Student: The target is a stress protein from Paenibacillus, possibly just one domain of it: MYEHLVLLKVKDSFTAEQREETVKKALAFKEEVPGILGISAGVIETENPQHKQGFALALRLTFEDKQACLHYDAHPAHQAFLKEVGPYIEEIIIADYPF

The starting binder is a nanobody, numbered sequentially along its chain: QVQLQESGGGLVQPGGSLTLSCAASGYTAYILAMGWFRQAPGKENEGVAAIGIFDGRTTYADSVKGRFTISRDNAKDTVYLRMNSLKPEDTAIYYCASKRSSNLEGGDFDYWGQGTQVTVSS

Here is the predicted structure of the unmutated complex.
Amino acid sequence: MYEHLVLLKVKDSFTAEQREETVKKALAFKEEVPGILGISAGVIETENPQHKQGFALALRLTFEDKQACLHYDAHPAHQAFLKEVGPYIEEIIIADYPF
Amino acid sequence: QVQLQESGGGLVQPGGSLTLSCAASGYTAYILAMGWFRQAPGKENEGVAAIGIFDGRTTYADSVKGRFTISRDNAKDTVYLRMNSLKPEDTAIYYCASKRSSNLEGGDFDYWGQGTQVTVSS
Repeated sequence: MYEHLVLLKVKDSFTAEQREETVKKALAFKEEVPGILGISAGVIETENPQHKQGFALALRLTFEDKQACLHYDAHPAHQAFLKEVGPYIEEIIIADYPF
Repeated sequence: QVQLQESGGGLVQPGGSLTLSCAASGYTAYILAMGWFRQAPGKENEGVAAIGIFDGRTTYADSVKGRFTISRDNAKDTVYLRMNSLKPEDTAIYYCASKRSSNLEGGDFDYWGQGTQVTVSS
């Protein structure tokens, strides 16, 4: 199995409503993208600012294998998501690992 | 991993033109901005131009405004630097770079190409 973790820091202009909609669109990947075994996404509620470091959104995708993760990278649903959210992303952290 | 490959450098006379290309490969989904930097002999690396991959916003160094144009293809895997009215002071190694942020300012780019030489001389 292969884990794909993403943290997003977004511009203040990306509203709370847009952030919630982004979460809903990410969760829909489970139905749209082959090879996703599990997904979670949410608006980060970490209270300690030094732990949160200004990041606003988290995504966790569990793939069947690394190849499924690579296919997700190029998948039209993921590309459409990035086209919508990409202009608002200030920083991104990605952690990929097999397990 | 993202790999960046520059091409299109060379020798050109003052007043001439060149177009540089930068092809991105590997894990390119989170490339949100790309840019061109240059380093002349004995000088610090300077930003030349940058473009937002999804919004098409551009920035330019003051020294190249009106002469250089950054653009991208529809696939978003290649960016170009069209350089017109070239001057001897444009002589440098030109580097392509990419970042995982929509902010075009600053030098915090994640991945860098090998560079391509541009020489403007009679």

Where do they meet?

Tutor: The site spans target helices bearing D73, H78, L82 and P87, a strand running from E90 to I94, and nearby H4 and K11. All three of the binder's CDR loops reach it. The structures here are models, so every effect on binding is a prediction too.

Student: Does Y27D/F54W/R100I/N103R sacrifice predicted binding strength?

Tutor: Yes, and the model cannot place this candidate reliably. In the start, Y27 lies against target D73, F54 against L82, K83 and P87, and R100 against I92, while N103 grazes K11 and E90. An aspartate might repel D73, but the four changes cannot be separated. The start remains the current lead.

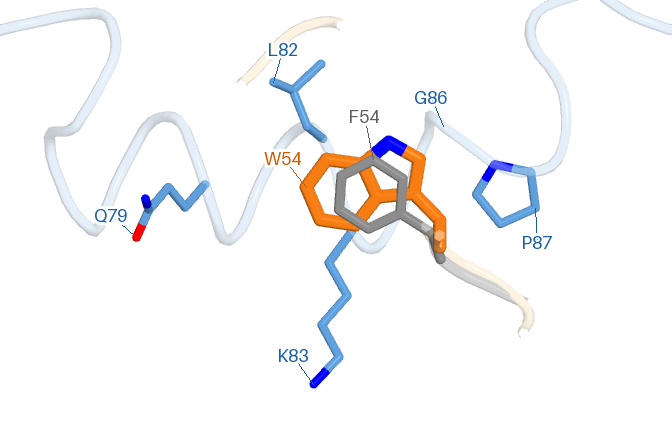
F54W laid onto the earlier pose near target L82, K83 and P87, with the old side chain gray, the new one orange and target residues blue. The close-ups each come from a single predicted structure, whose polar contacts are dashed; the text counts only contacts that most of the models share.

Student: Is Y27F alone expected to improve binding, or is it a liability?

Tutor: It improves predicted binding and becomes the current lead. In CDR1, tyrosine meets only target D73, whereas phenylalanine also reaches K66, C69 and L70. Without its hydroxyl, the ring probably suits this partly hydrophobic patch better. Contacts shift elsewhere too, with binder T28 gaining a backbone hydrogen bond to D73.

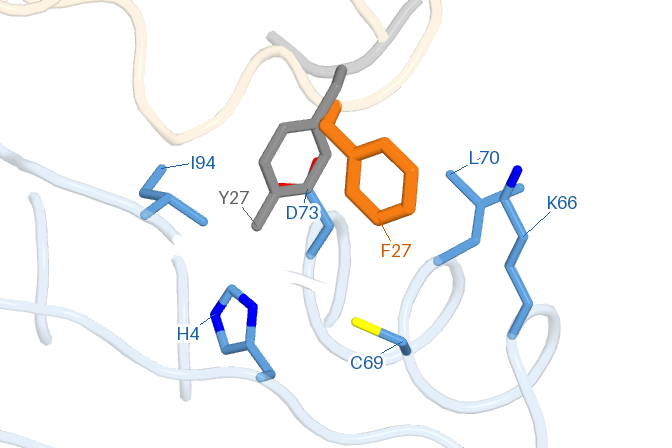
Y27F beside target K66, C69, L70 and D73.

Student: Is D55E a predicted gain, a loss, or neutral?

Tutor: Neutral, so it is not kept. In CDR2, aspartate only brushes target K11, while the longer glutamate forms a salt bridge with it. Water may compete for these charges, leaving little net benefit.

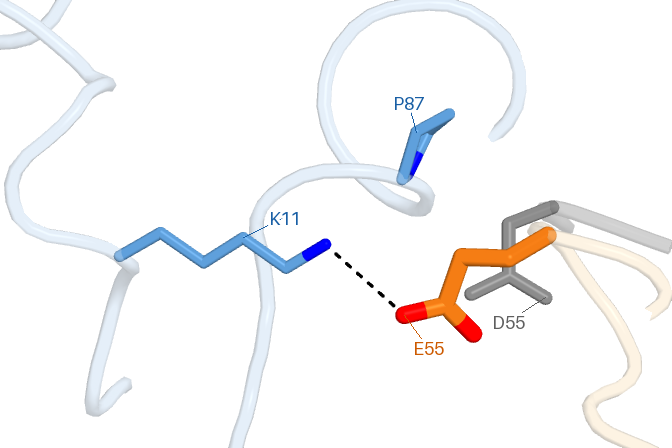
D55E near target K11 and P87.

Student: After L32A, does modelled binding go down?

Tutor: Yes, it goes down. This CDR1 leucine rests on target I89, E91 and I92, which alanine seems too short to reach. Binder R100 and S102 also lose backbone hydrogen bonds to that strand, and Y30 loses its bond to target H4. Leucine stays.

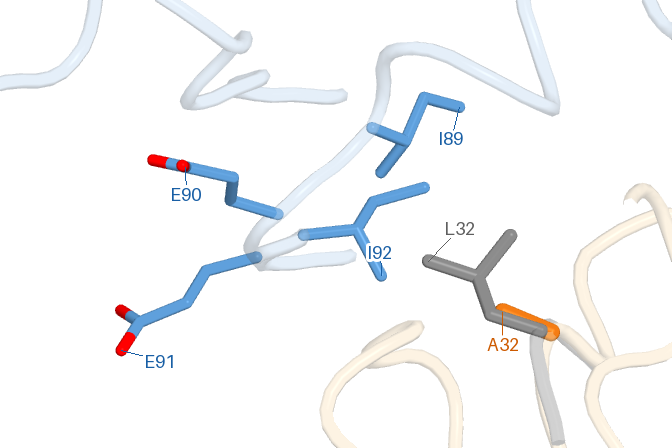
L32A facing target I89, E91 and I92.

Student: Is the L32V version predicted to bind better than the current lead?

Tutor: No, it's poorer. Valine keeps only target I89, and the same two backbone bonds disappear, although binder S102 finds one with I89. Being hydrophobic is apparently not enough, and leucine's reach may help seat CDR3.

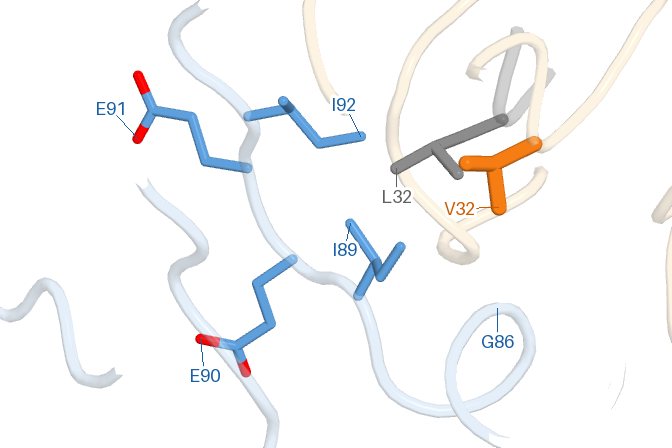
L32V facing target I89, E91 and I92.

Student: Does Y30L cost predicted strength?

Tutor: Yes, a great deal, and the binder's placement becomes uncertain. Y30, in CDR1, hydrogen-bonds to target H4 and nestles among H78, I92 and I94. Leucine offers neither a broad ring nor a polar tip, and this pocket may need both.

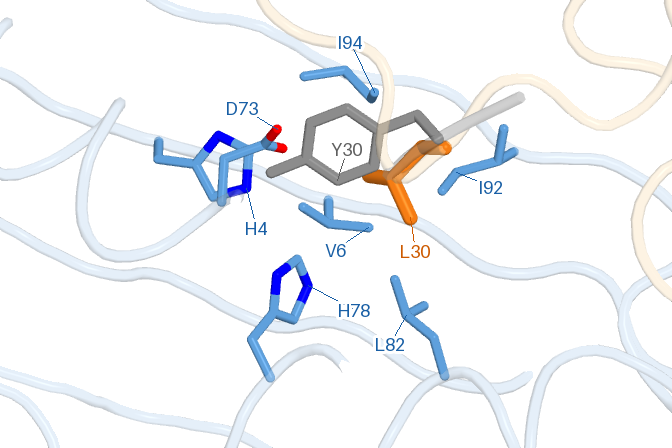
Y30L among target H4, H78, I92 and I94.

Student: Does F27W/A29L/Y30F/R100F help modelled binding, or is it a liability?

Tutor: It's a severe liability, with no dependable bound structure. In the current lead, F27 and A29 sit against target D73, Y30 bonds to H4, and R100 touches I94. Crowding near D73 or losing Y30's hydroxyl could matter, but neither is isolated.

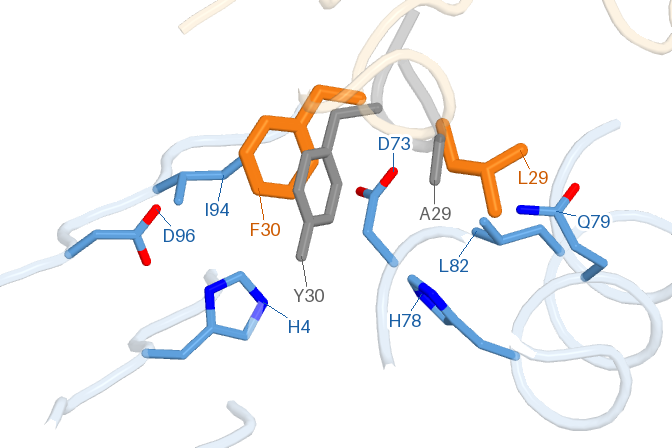
Y30F and A29L laid onto the earlier pose near target H4, D73 and H78.

Student: How would you label F54L: gain, loss, or neutral?

Tutor: A large predicted loss, leaving the binding arrangement unresolved. The CDR2 phenylalanine covers target L82, G86 and P87. Glycine's lack of a side chain leaves a shallow surface that a flat ring probably covers better than branched leucine.

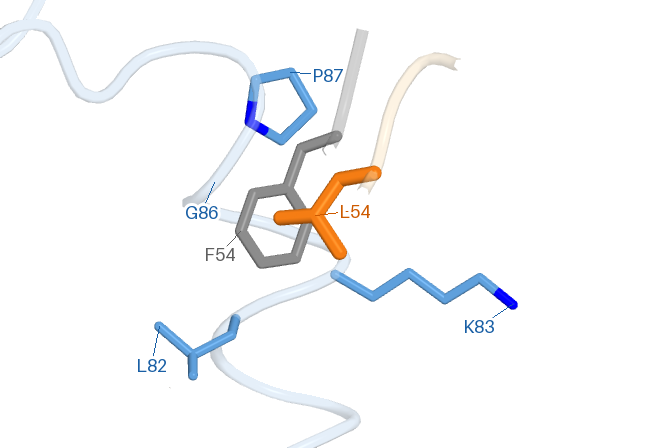
F54L beside target L82, G86 and P87.

Student: With T28A, is binding expected to drop?

Tutor: No, it stays level, and the current lead is unchanged. This CDR1 position hydrogen-bonds to target D73 through its backbone, which alanine does equally well.

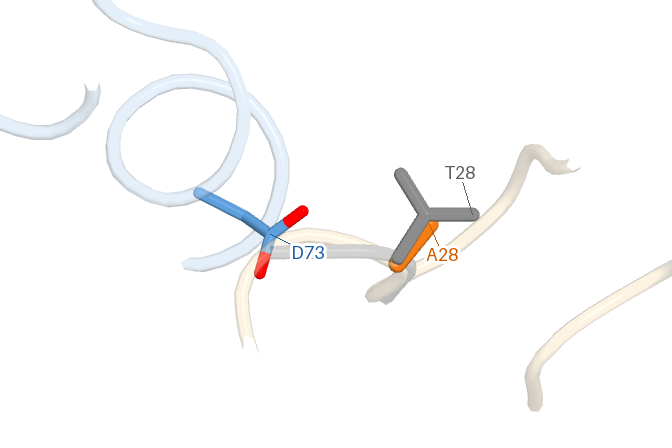
T28A next to target D73.

Student: Is the R100Y version a better binder in the model?

Tutor: Yes, and it becomes the current lead. Both residues make a backbone hydrogen bond from CDR3 to target I92 and touch I94, but tyrosine also leans on I92. A ring plausibly suits two isoleucines better than a flexible, charged side chain.

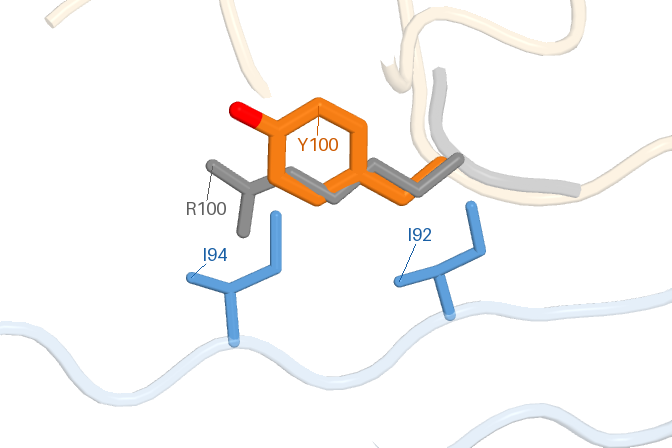
R100Y against target I92 and I94.

Student: On this background, does D55E give up predicted strength?

Tutor: Yes, a lot, so it is left out. Neither aspartate nor glutamate holds a steady target contact here, so the contacts don't explain the drop. The same change was neutral earlier, which warns against transferring results between backgrounds.

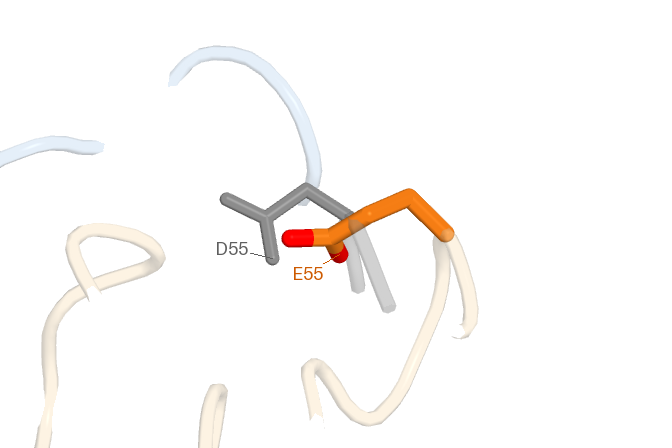
D55E, with no target residue close enough to draw.

Student: Would Y100F improve binding or count against it?

Tutor: It counts against predicted binding, so tyrosine stays. Phenylalanine keeps the backbone bond to target I92 and touches both I92 and I94. The hydroxyl seems useful, though the contacts don't show why.

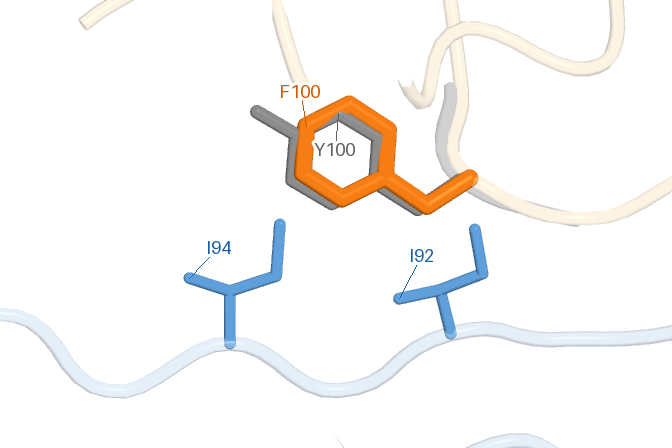
Y100F against target I92 and I94.

Student: Gain, loss, or neutral for G26V?

Tutor: A heavy predicted loss, without a trustworthy docked position. G26 only skims target L70 and D73. Glycine allows backbone angles that valine resists, so the change may distort CDR1.

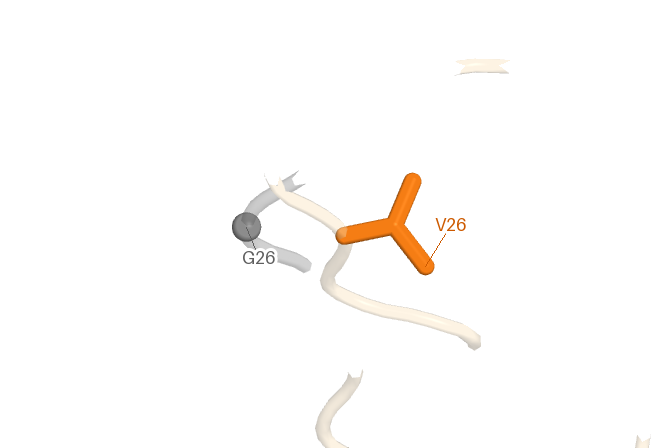
G26V, with no target residue near enough to show.

Student: After G52N/F54Y/D55E/S101R, does computed binding fall?

Tutor: No, it rises, and all four changes enter the current lead. In CDR2, Y54 adds target K83 to the ring's contacts, E55 forms a salt bridge with K11, and position 52 has no steady contact before or after. In CDR3, S101 hardly reaches target E90 and E91, whereas R101 lies against E91, a plausible charge match. No single change can take the credit.

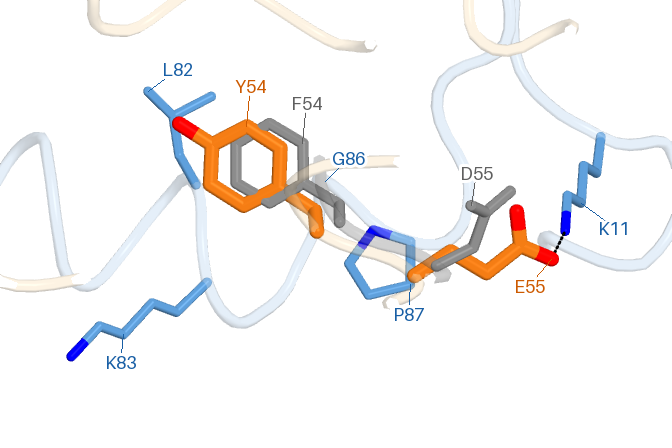
F54Y and D55E near target K11, L82, K83 and P87.

Student: Is the Y30M version expected to outdo the current lead?

Tutor: No, it's far poorer, and the model finds no convincing fit. Y30 now hydrogen-bonds to target H4 and H78 and touches V6, L82, I92 and I94. Like leucine, methionine lacks the ring and hydroxyl that seem to anchor the binder.

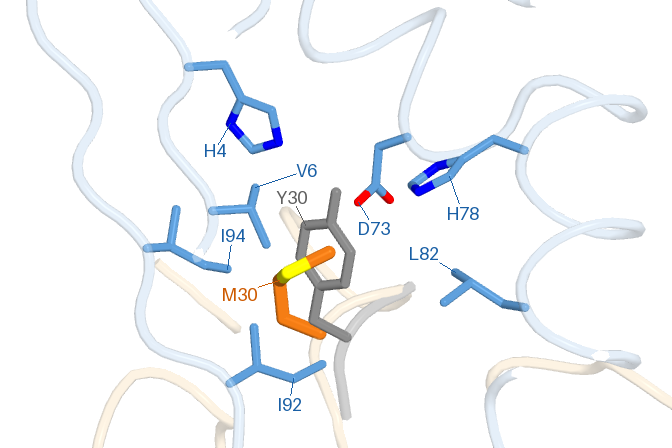
Y30M laid onto the earlier pose among target H4, H78, I92 and I94.

Student: Does S102I sacrifice modelled strength?

Tutor: Yes, so serine stays. Both residues touch target E90 and bond to it backbone to backbone, so the contacts give no explanation. A bulky hydrophobic group may be unwelcome at this charged spot beside CDR3.

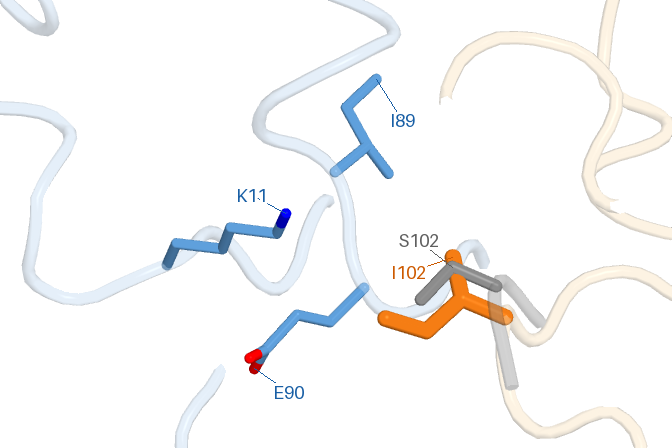
S102I near target K11, I89 and E90.

Student: Is Y54F a predicted improvement or a liability?

Tutor: Neither; it's neutral, and Y54 remains. Both rings cover target L82, K83, G86 and P87. The hydroxyl looks dispensable, so it probably did not drive the earlier four-change gain.

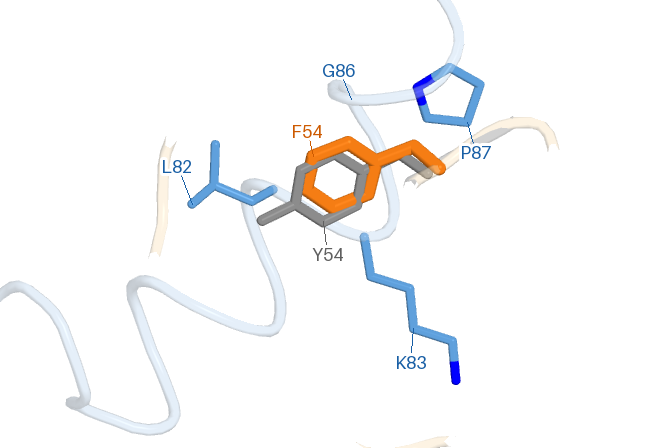
Y54F over target L82, K83, G86 and P87.

Student: And your label for Y30D/L32G/Y54F/R101Y?

Tutor: A large predicted loss, with no credible placement. The changes remove Y30's ring from the target histidines, L32's side chain from I89 and I92, and R101's charge from beside E91. Earlier single changes make positions 30 and 32 the likeliest causes, since Y54F alone is neutral.

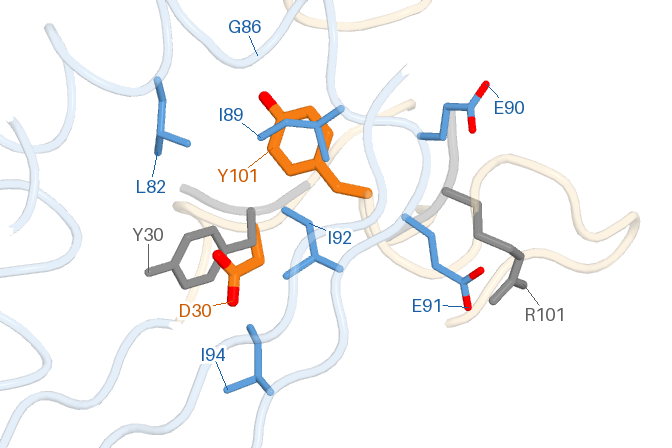
Y30D and R101Y laid onto the earlier pose near target E91, I92 and I94.

Student: Which design comes out best overall?

Tutor: The one carrying Y27F/G52N/F54Y/D55E/R100Y/S101R, predicted to bind far better than the start, with a confidently modelled interface: QVQLQESGGGLVQPGGSLTLSCAASGFTAYILAMGWFRQAPGKENEGVAAINIYEGRTTYADSVKGRFTISRDNAKDTVYLRMNSLKPEDTAIYYCASKYRSNLEGGDFDYWGQGTQVTVSS

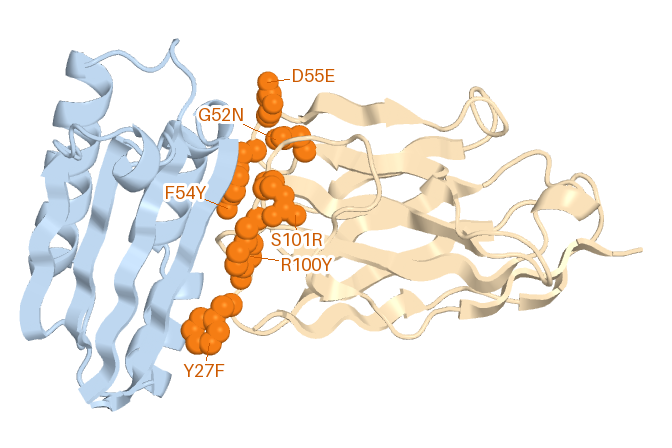
The final complex, with the target pale blue, the binder pale orange and side chains that differ from the start as orange spheres.

Student: So what does this target want from a binder?

Tutor: The predictions favor aromatic rings at four binder positions. Tyrosine at 30 sits between the target's histidines and hydrophobic strand residues. Phenylalanine at 27 suits C69 and L70, either phenylalanine or tyrosine at 54 covers L82 to P87, and tyrosine at 100 lies by I92 and I94. Leucine at 32 reaches I89 and I92.

Backbone hydrogen bonds tie binder positions 28 and 29 to target D73, and 100 and 102 to the target strand. The support for binder E55 and R101 is less certain, because they help only as part of a group, if at all, and D55E alone is neutral or harmful.

The predictions argue against non-aromatic replacements at 30 and 54, shortening L32, removing Y100's hydroxyl, and putting bulky, branched side chains in place of G26 or S102.